The target is a DUF2795 domain-containing protein from Geodermatophilaceae.

Target sequence: MTTTRTQVLDHIEAAFGHGPVTSDEMREAALASGADQDVLFLLDALPDRQFTSPREIWPHLPDLPVGG

Starting antibody Fv, numbered sequentially along each chain: VH: QVQLVQSGAEVKKPGASVKVSCKGSGYNFATNELHWVRQAPGQRLEWIGEIAPREDYIKYNQKFKGRVTLTVDISASTAYMELSSLRSEDTAVYYCARAGTHTTGPYGLGIWGQGTLVTVSS VL: DVVMTQSPLSLPVTPGEPASISCRSSQSLLVGNGRSSLNWYLQKPGQSPQLLIYGASNRASGVPDRFSGSGSGTDFTLKISRVEAEDVGVYYCMQSLSWPFTFGQGTKVEIK

The predicted pose of the binder on its target:
Amino acid sequence: MTTTRTQVLDHIEAAFGHGPVTSDEMREAALASGADQDVLFLLDALPDRQFTSPREIWPHLPDLPVGG
Amino acid sequence: QVQLVQSGAEVKKPGASVKVSCKGSGYNFATNELHWVRQAPGQRLEWIGEIAPREDYIKYNQKFKGRVTLTVDISASTAYMELSSLRSEDTAVYYCARAGTHTTGPYGLGIWGQGTLVTVSS
Amino acid sequence: DVVMTQSPLSLPVTPGEPASISCRSSQSLLVGNGRSSLNWYLQKPGQSPQLLIYGASNRASGVPDRFSGSGSGTDFTLKISRVEAEDVGVYYCMQSLSWPFTFGQGTKVEIK
Repeated sequence: MTTTRTQVLDHIEAAFGHGPVTSDEMREAALASGADQDVLFLLDALPDRQFTSPREIWPHLPDLPVGG
Repeated sequence: QVQLVQSGAEVKKPGASVKVSCKGSGYNFATNELHWVRQAPGQRLEWIGEIAPREDYIKYNQKFKGRVTLTVDISASTAYMELSSLRSEDTAVYYCARAGTHTTGPYGLGIWGQGTLVTVSS
Repeated sequence: DVVMTQSPLSLPVTPGEPASISCRSSQSLLVGNGRSSLNWYLQKPGQSPQLLIYGASNRASGVPDRFSGSGSGTDFTLKISRVEAEDVGVYYCMQSLSWPFTFGQGTKVEIK
């Protein structure tokens, strides 16, 4: 089973509505959004820093397929 | 073996530009952020910016915005830092460094180039 | 910008003795799960910096276990349990929580 970029984005995009977020804050938002364990596991791999947009995460994750 | 090899020392006049290269080997160049850091003589290390080759994503230290341009050529496994409108205060050793990921670890700047001395003098 | 302050700036040590370097940040470096975005580097004379510690307390690969990091939030410490001659150089802390990433002034460790 291969997690896609679209699946990850669907769970985290709303977290950025109030400014920069850390990987921990993204994981919390994804959990509240009902993300499965594969998405949560990927978000745990992000470096410990602030991100200013969802698109900044991809360099830190495996080269996931886009989806669809 | 993972390596970053930088271009040689440069001597420039004020107002000129310099372009420093950083060639990666021993890993898939597209998988990791590259960071640029400089050190003026007797001064602390100073972060210039970062570039993620696969995602074409760049962040700059605002101190250098407008004068610095980071680029990559993935097919050549090479990153470049160009600094324009040089001043004597830009005299420094310029380093490139690879940030780790969960799979390549460690998360900090674990692999550094040998440094490139840029001297700006009249 | 987050200001990083190290003390001492110069640390003469006797081989075999412990050494301790303090780093303080002007803002909390907490990520939200108890981890802190603080790294330590050693720059030996004439060399590029090398990563010693990431995430405040995790040793990078190949770093001897005499090096340990501790601290959280705004106050951090690097300890060398028994200083060796090869440990001379300038030690820097760096925050990597928010842009621009910033370094401390450095602590020069030398054998007396």

All structures and binding outcomes here are computed predictions, not measurements.

## Step 1: heavy H102R

Heavy His102, in CDR-H3, rests against target Ala45. What happens with a longer, positively charged arginine?

Prediction: The modelled interface improves, and this variant becomes the current lead. Arginine keeps the old contact, touches target Asp44 and hydrogen-bonds to its backbone, and forms a salt bridge with target Asp48. Its reach and charge probably suit this acidic patch.

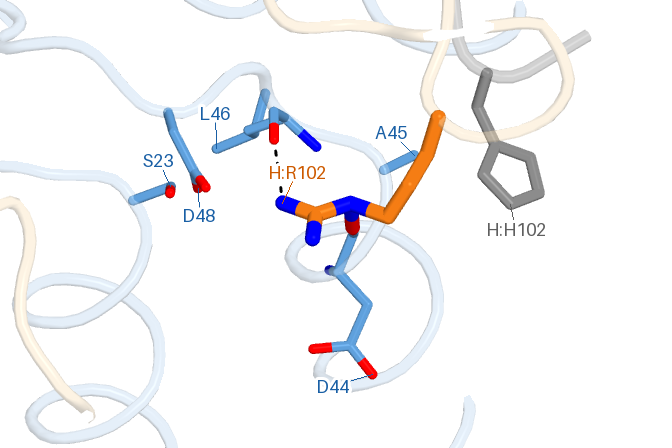
Heavy H102R beside target Asp44, Ala45 and Asp48, with the old side chain gray, the new one orange and target residues blue. Here and below, any dashes link polar atoms that lie close in one sampled model; the text counts only contacts that most of the models share.

## Step 2: heavy Y107R

Heavy Tyr107, also in CDR-H3, lies against target Pro47 and Asp48. How does arginine fare here?

Prediction: The predicted effect is strongly negative. No reliable pose emerges, so the new contacts are unknown. A flexible, charged side chain may be a poor substitute for a ring lying against proline.

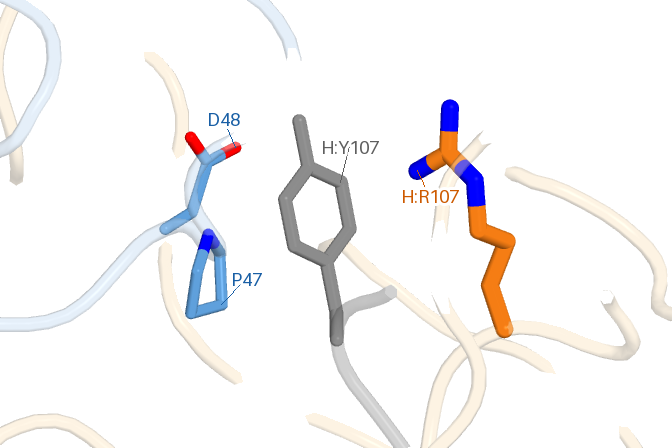
Heavy Y107R, laid onto the current lead's pose, with target Pro47 and Asp48.

## Step 3: light R35Q

Light Arg35, in CDR-L1, forms a salt bridge with target Asp48. What if it becomes glutamine?

Prediction: The modelled interface deteriorates sharply, and the antibody cannot be placed with confidence. Glutamine is polar but neutral, so loss of the charge pair is a likely cause.

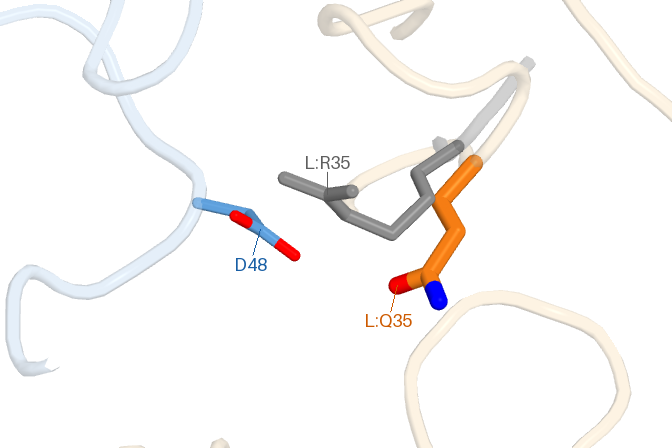
Light R35Q next to target Asp48.

## Step 4: heavy Y107P + light S37G

Heavy Tyr107 contacts target Pro47 and Asp48, while light Ser37 hydrogen-bonds to that aspartate's backbone. What do proline and glycine do in their places?

Prediction: Their predicted effect is negative, and the pose is uncertain. Proline restricts the loop and glycine has no hydroxyl to offer, so either could be responsible.

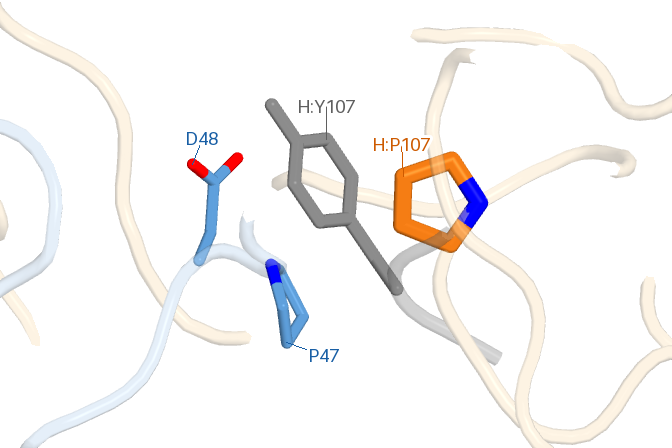
Heavy Y107P with target Pro47 and Asp48.

## Step 5: heavy R54G + E55L

In CDR-H2, heavy Arg54 hydrogen-bonds to the backbone of target Trp58 and Leu61 and pairs with target Asp63. Heavy Glu55 pairs with target Arg5 and touches target Trp58 and Pro59. Each also sits near a like charge. What follows from making both neutral?

Prediction: The modelled interface deteriorates greatly, leaving no dependable pose. The bonds given up probably outweigh any relief from repulsion.

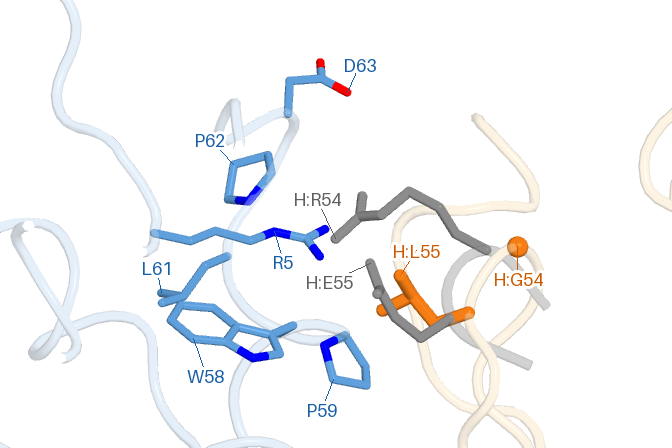
Heavy R54G + E55L among target Arg5, Trp58, Pro59, Leu61 and Asp63.

## Step 6: heavy E55D + light L97I

Heavy Glu55 pairs with target Arg5. Light Leu97, in CDR-L3, touches target Arg49 and Gln50, sharing a backbone hydrogen bond with the latter. How do two conservative mutations fare?

Prediction: The predicted effect is negative. Both new residues keep these contacts, but heavy Arg54 loses its salt bridge to target Asp63, and light Val31 its packing against target Thr22. Small changes in shape may displace neighbours.

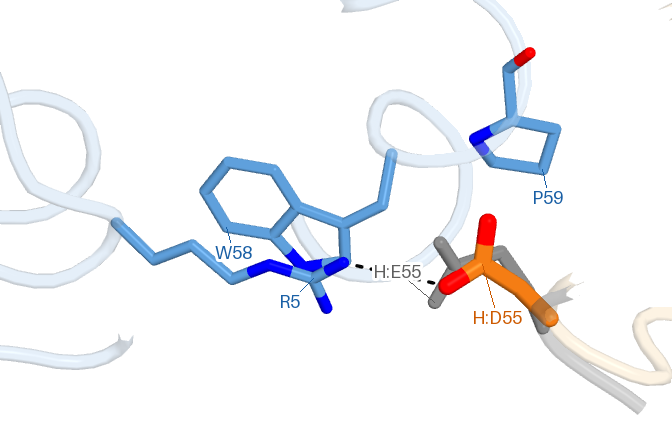
Heavy E55D with target Arg5, Trp58 and Pro59.

## Step 7: heavy R54I + light G32R

Heavy Arg54 engages the target's backbone and Asp63, whereas light Gly32 only grazes target Asp24. What if the first becomes isoleucine and the second arginine?

Prediction: The modelled interface deteriorates severely, with no trustworthy arrangement of the complex. Isoleucine cannot make arginine's side-chain hydrogen bonds, and replacing glycine may crowd CDR-L1. The two effects cannot be separated.

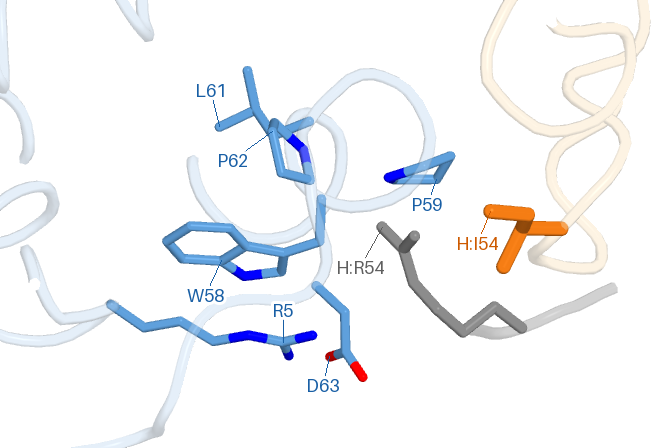
Heavy R54I near target Trp58, Leu61 and Asp63.

## Step 8: heavy R54Q + Y107R

Heavy Arg54 pairs with target Asp63, and heavy Tyr107 leans on target Pro47 and Asp48. What happens when glutamine at the first position accompanies the mutation from step 2?

Prediction: Again the predicted effect is negative, though less so than for heavy Y107R alone. Losing the ring probably still matters, but without a reliable pose the milder outcome is unexplained.

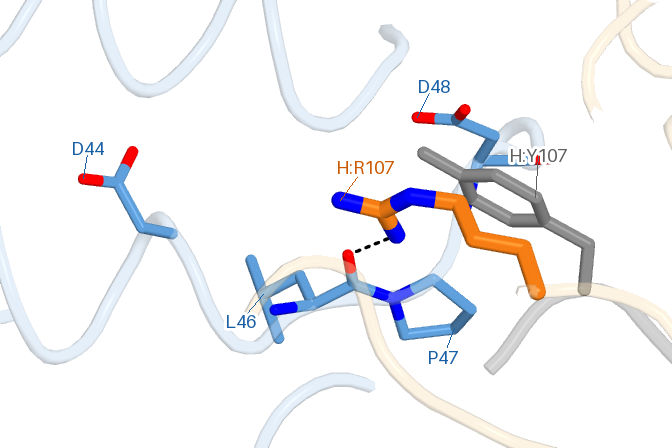
Heavy Y107R with target Asp44, Leu46, Pro47 and Asp48.

## Step 9: heavy E55L

Heavy Glu55 lies against target Trp58 and Pro59 and makes a salt bridge with target Arg5. What does leucine do on its own?

Prediction: The modelled interface deteriorates and its geometry becomes uncertain, suggesting that hydrophobic bulk cannot replace the salt bridge. The drop is smaller than in step 5, so heavy R54G probably adds harm there.

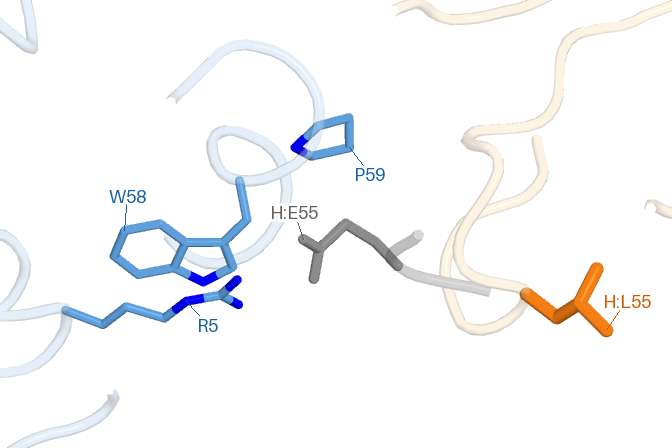
Heavy E55L, laid onto the current lead's pose, with target Arg5, Trp58 and Pro59.

## Step 10: light R35A

Light Arg35 both touches target Asp48 and complements its charge. What comes of trimming it to alanine?

Prediction: The predicted effect is large and negative, with no convincing pose. Alanine and glutamine fare alike, which points to a need for arginine's charge or reach.

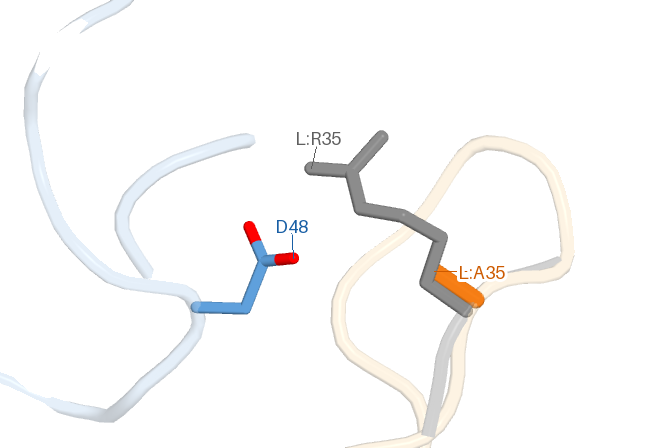
Light R35A beside target Asp48.

## Step 11: heavy T31Y + A99E

Heavy Thr31, in CDR-H1, brushes target Pro59, and heavy Ala99, in CDR-H3, has no steady target contact. How do tyrosine and glutamate compare?

Prediction: The modelled interface improves, and both mutations join the current lead. Heavy Glu99 forms a salt bridge with target Arg49, while heavy Tyr31 only skims target Pro59 and Asp63. Heavy Arg102 stops packing against target Asp44. The new charge pair is a plausible reason, although neither mutation is tested alone.

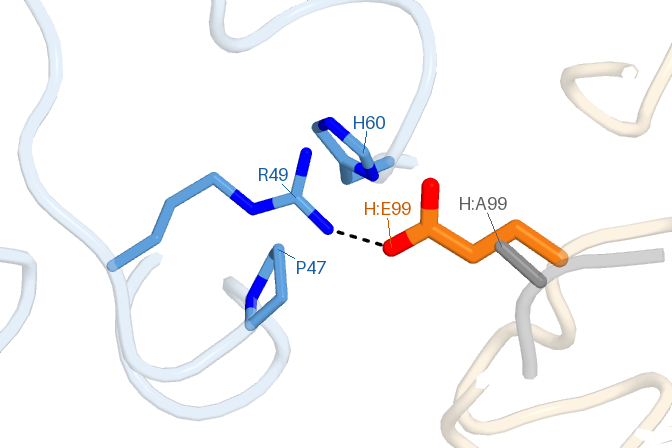
Heavy A99E with target Pro47, Arg49 and His60.

## Step 12: heavy E33V + light F101E

Heavy Glu33 touches target Pro59 and hydrogen-bonds to target His60. Light Phe101, in CDR-L3, rests against target Arg49. What if the heavy chain gives up a glutamate and the light chain gains one?

Prediction: The predicted effect is strongly positive, and both mutations are carried forward. Heavy Val33 makes only glancing contact. Light Glu101 forms a salt bridge with target Arg49, replacing those from heavy Glu50 and Glu99, and light Ser96 and Leu97 gain backbone hydrogen bonds to that same arginine. Together, the mutations seem to seat it more snugly against CDR-L3.

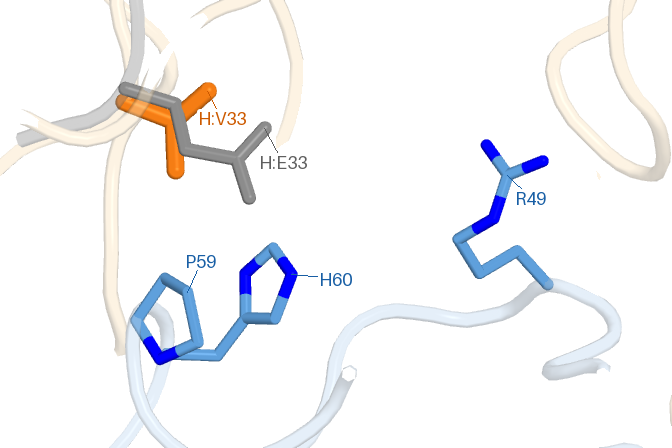
Heavy E33V with target Arg49, Pro59 and His60.

## Step 13: heavy K59R + R102H

Heavy Lys59 pairs with target Glu56. Heavy Arg102 now touches target Phe41 and Ala45, hydrogen-bonding to the former's backbone. What follows if the lysine becomes arginine and the histidine returns?

Prediction: The modelled interface deteriorates. Heavy Arg59 keeps the salt bridge and adds a hydrogen bond to target Thr52, but heavy His102 reaches only target Ala45. Light Leu97 also loses its hydrogen bond to target Arg49. Step 1 suggests that the shorter histidine contributes.

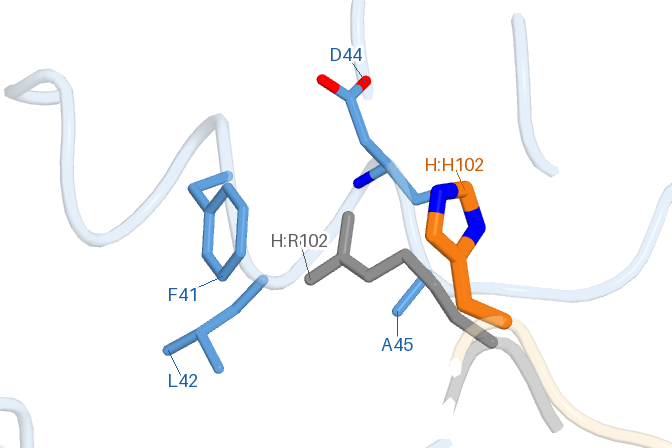
Heavy R102H beside target Phe41, Leu42, Asp44 and Ala45.

## Step 14: heavy E55I + R102L

Heavy Glu55 pairs with target Arg5, and heavy Arg102 bonds to the backbone of target Phe41. How do hydrophobic replacements fare?

Prediction: Their predicted effect is negative. Heavy Ile55 still touches target Trp58 and Pro59, and heavy Leu102 touches target Ala45. Target Asp63 gains a hydrogen bond from heavy Tyr31 but loses packing with heavy Arg54. The missing salt bridge and backbone bond probably account for the decline.

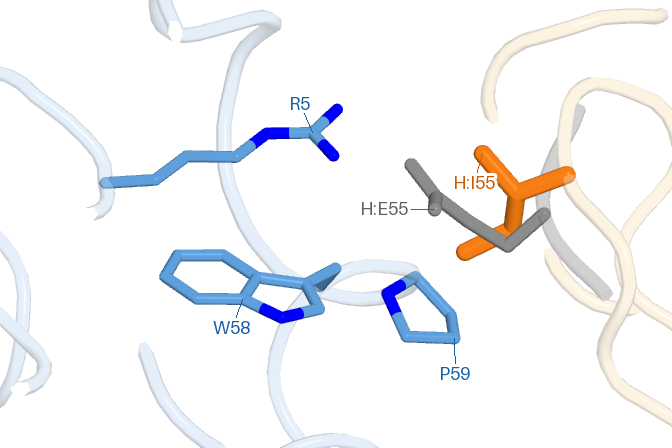
Heavy E55I with target Arg5, Trp58 and Pro59.

## Step 15: heavy Y31M

Heavy Tyr31 makes light contact with target Pro59. What does methionine do here?

Prediction: The predicted effect is roughly neutral, and the current lead keeps tyrosine. Methionine just grazes the same proline, suggesting that this position contributes little.

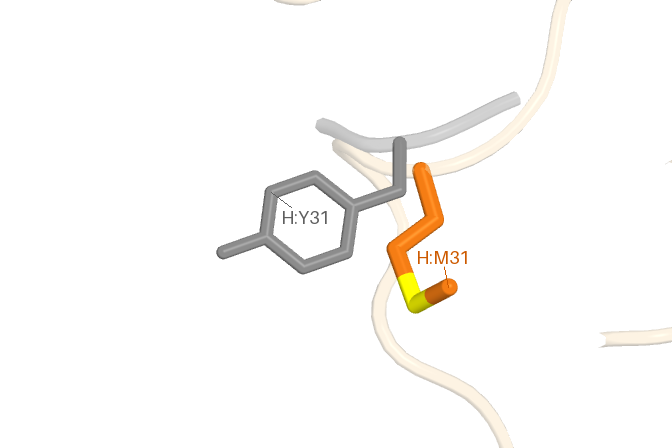
Heavy Y31M, with no target residue close enough to draw.

## Step 16: light L97W + W99Y

Light Leu97 contacts target Arg49 and Gln50, while light Trp99 spans target Arg49, Thr52 and Glu56. What if the first grows and the second shrinks?

Prediction: The modelled interface deteriorates steeply. Light Trp97 retains target Gln50 but loses its packing and hydrogen bond with target Arg49. Light Tyr99 touches only that arginine, which light Val31 now also meets. The pair probably disrupts the close fit of CDR-L3.

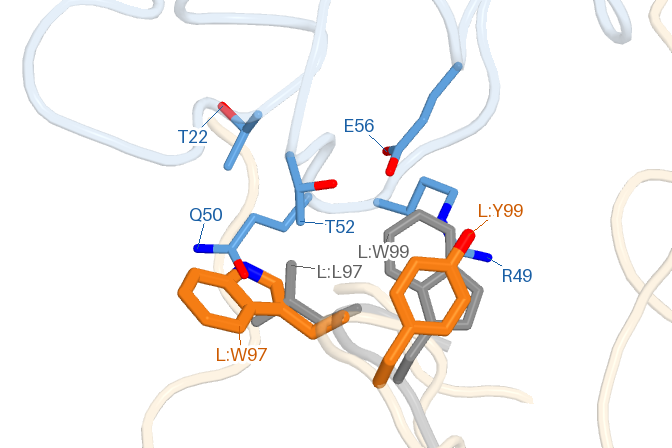
Light L97W + W99Y with target Arg49, Gln50, Thr52 and Glu56.

## What the predictions favor

The best design overall comes from step 12 and carries heavy T31Y + E33V + A99E + H102R and light F101E. Its interface is confidently modelled and predicted to be far better than the starting one.

Final sequence: VH: QVQLVQSGAEVKKPGASVKVSCKGSGYNFAYNVLHWVRQAPGQRLEWIGEIAPREDYIKYNQKFKGRVTLTVDISASTAYMELSSLRSEDTAVYYCAREGTRTTGPYGLGIWGQGTLVTVSS VL: DVVMTQSPLSLPVTPGEPASISCRSSQSLLVGNGRSSLNWYLQKPGQSPQLLIYGASNRASGVPDRFSGSGSGTDFTLKISRVEAEDVGVYYCMQSLSWPETFGQGTKVEIK

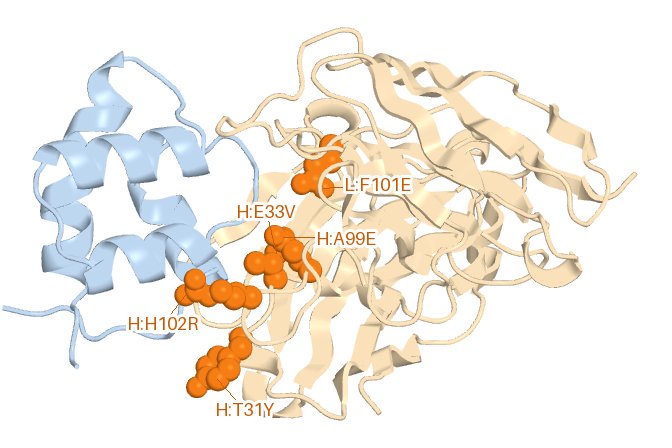
The final complex, with the target pale blue, the antibody pale orange and side chains that differ from the start as orange spheres.

The predictions favor complementary charges around target Asp48 and Arg49: arginine at light 35, and glutamate at light 101 in combination with valine at heavy 33. Light Leu97 and Trp99 pack around this loop, light Ser37 bonds to its backbone, and heavy Tyr107 sets a ring against target Pro47.

Elsewhere, they favor long, charged side chains. Heavy Arg102 and Arg54 reach the target's backbone, although the latter is never mutated alone. Heavy Glu55 meets target Arg5, and heavy Lys59 meets target Glu56. Heavy 31 accepts either tyrosine or methionine.

For predicted binding, the changes to avoid are neutralizing light Arg35 or heavy Glu55, shortening heavy Arg102, removing the aromatic ring at heavy 107, and resizing light Leu97 and Trp99 together.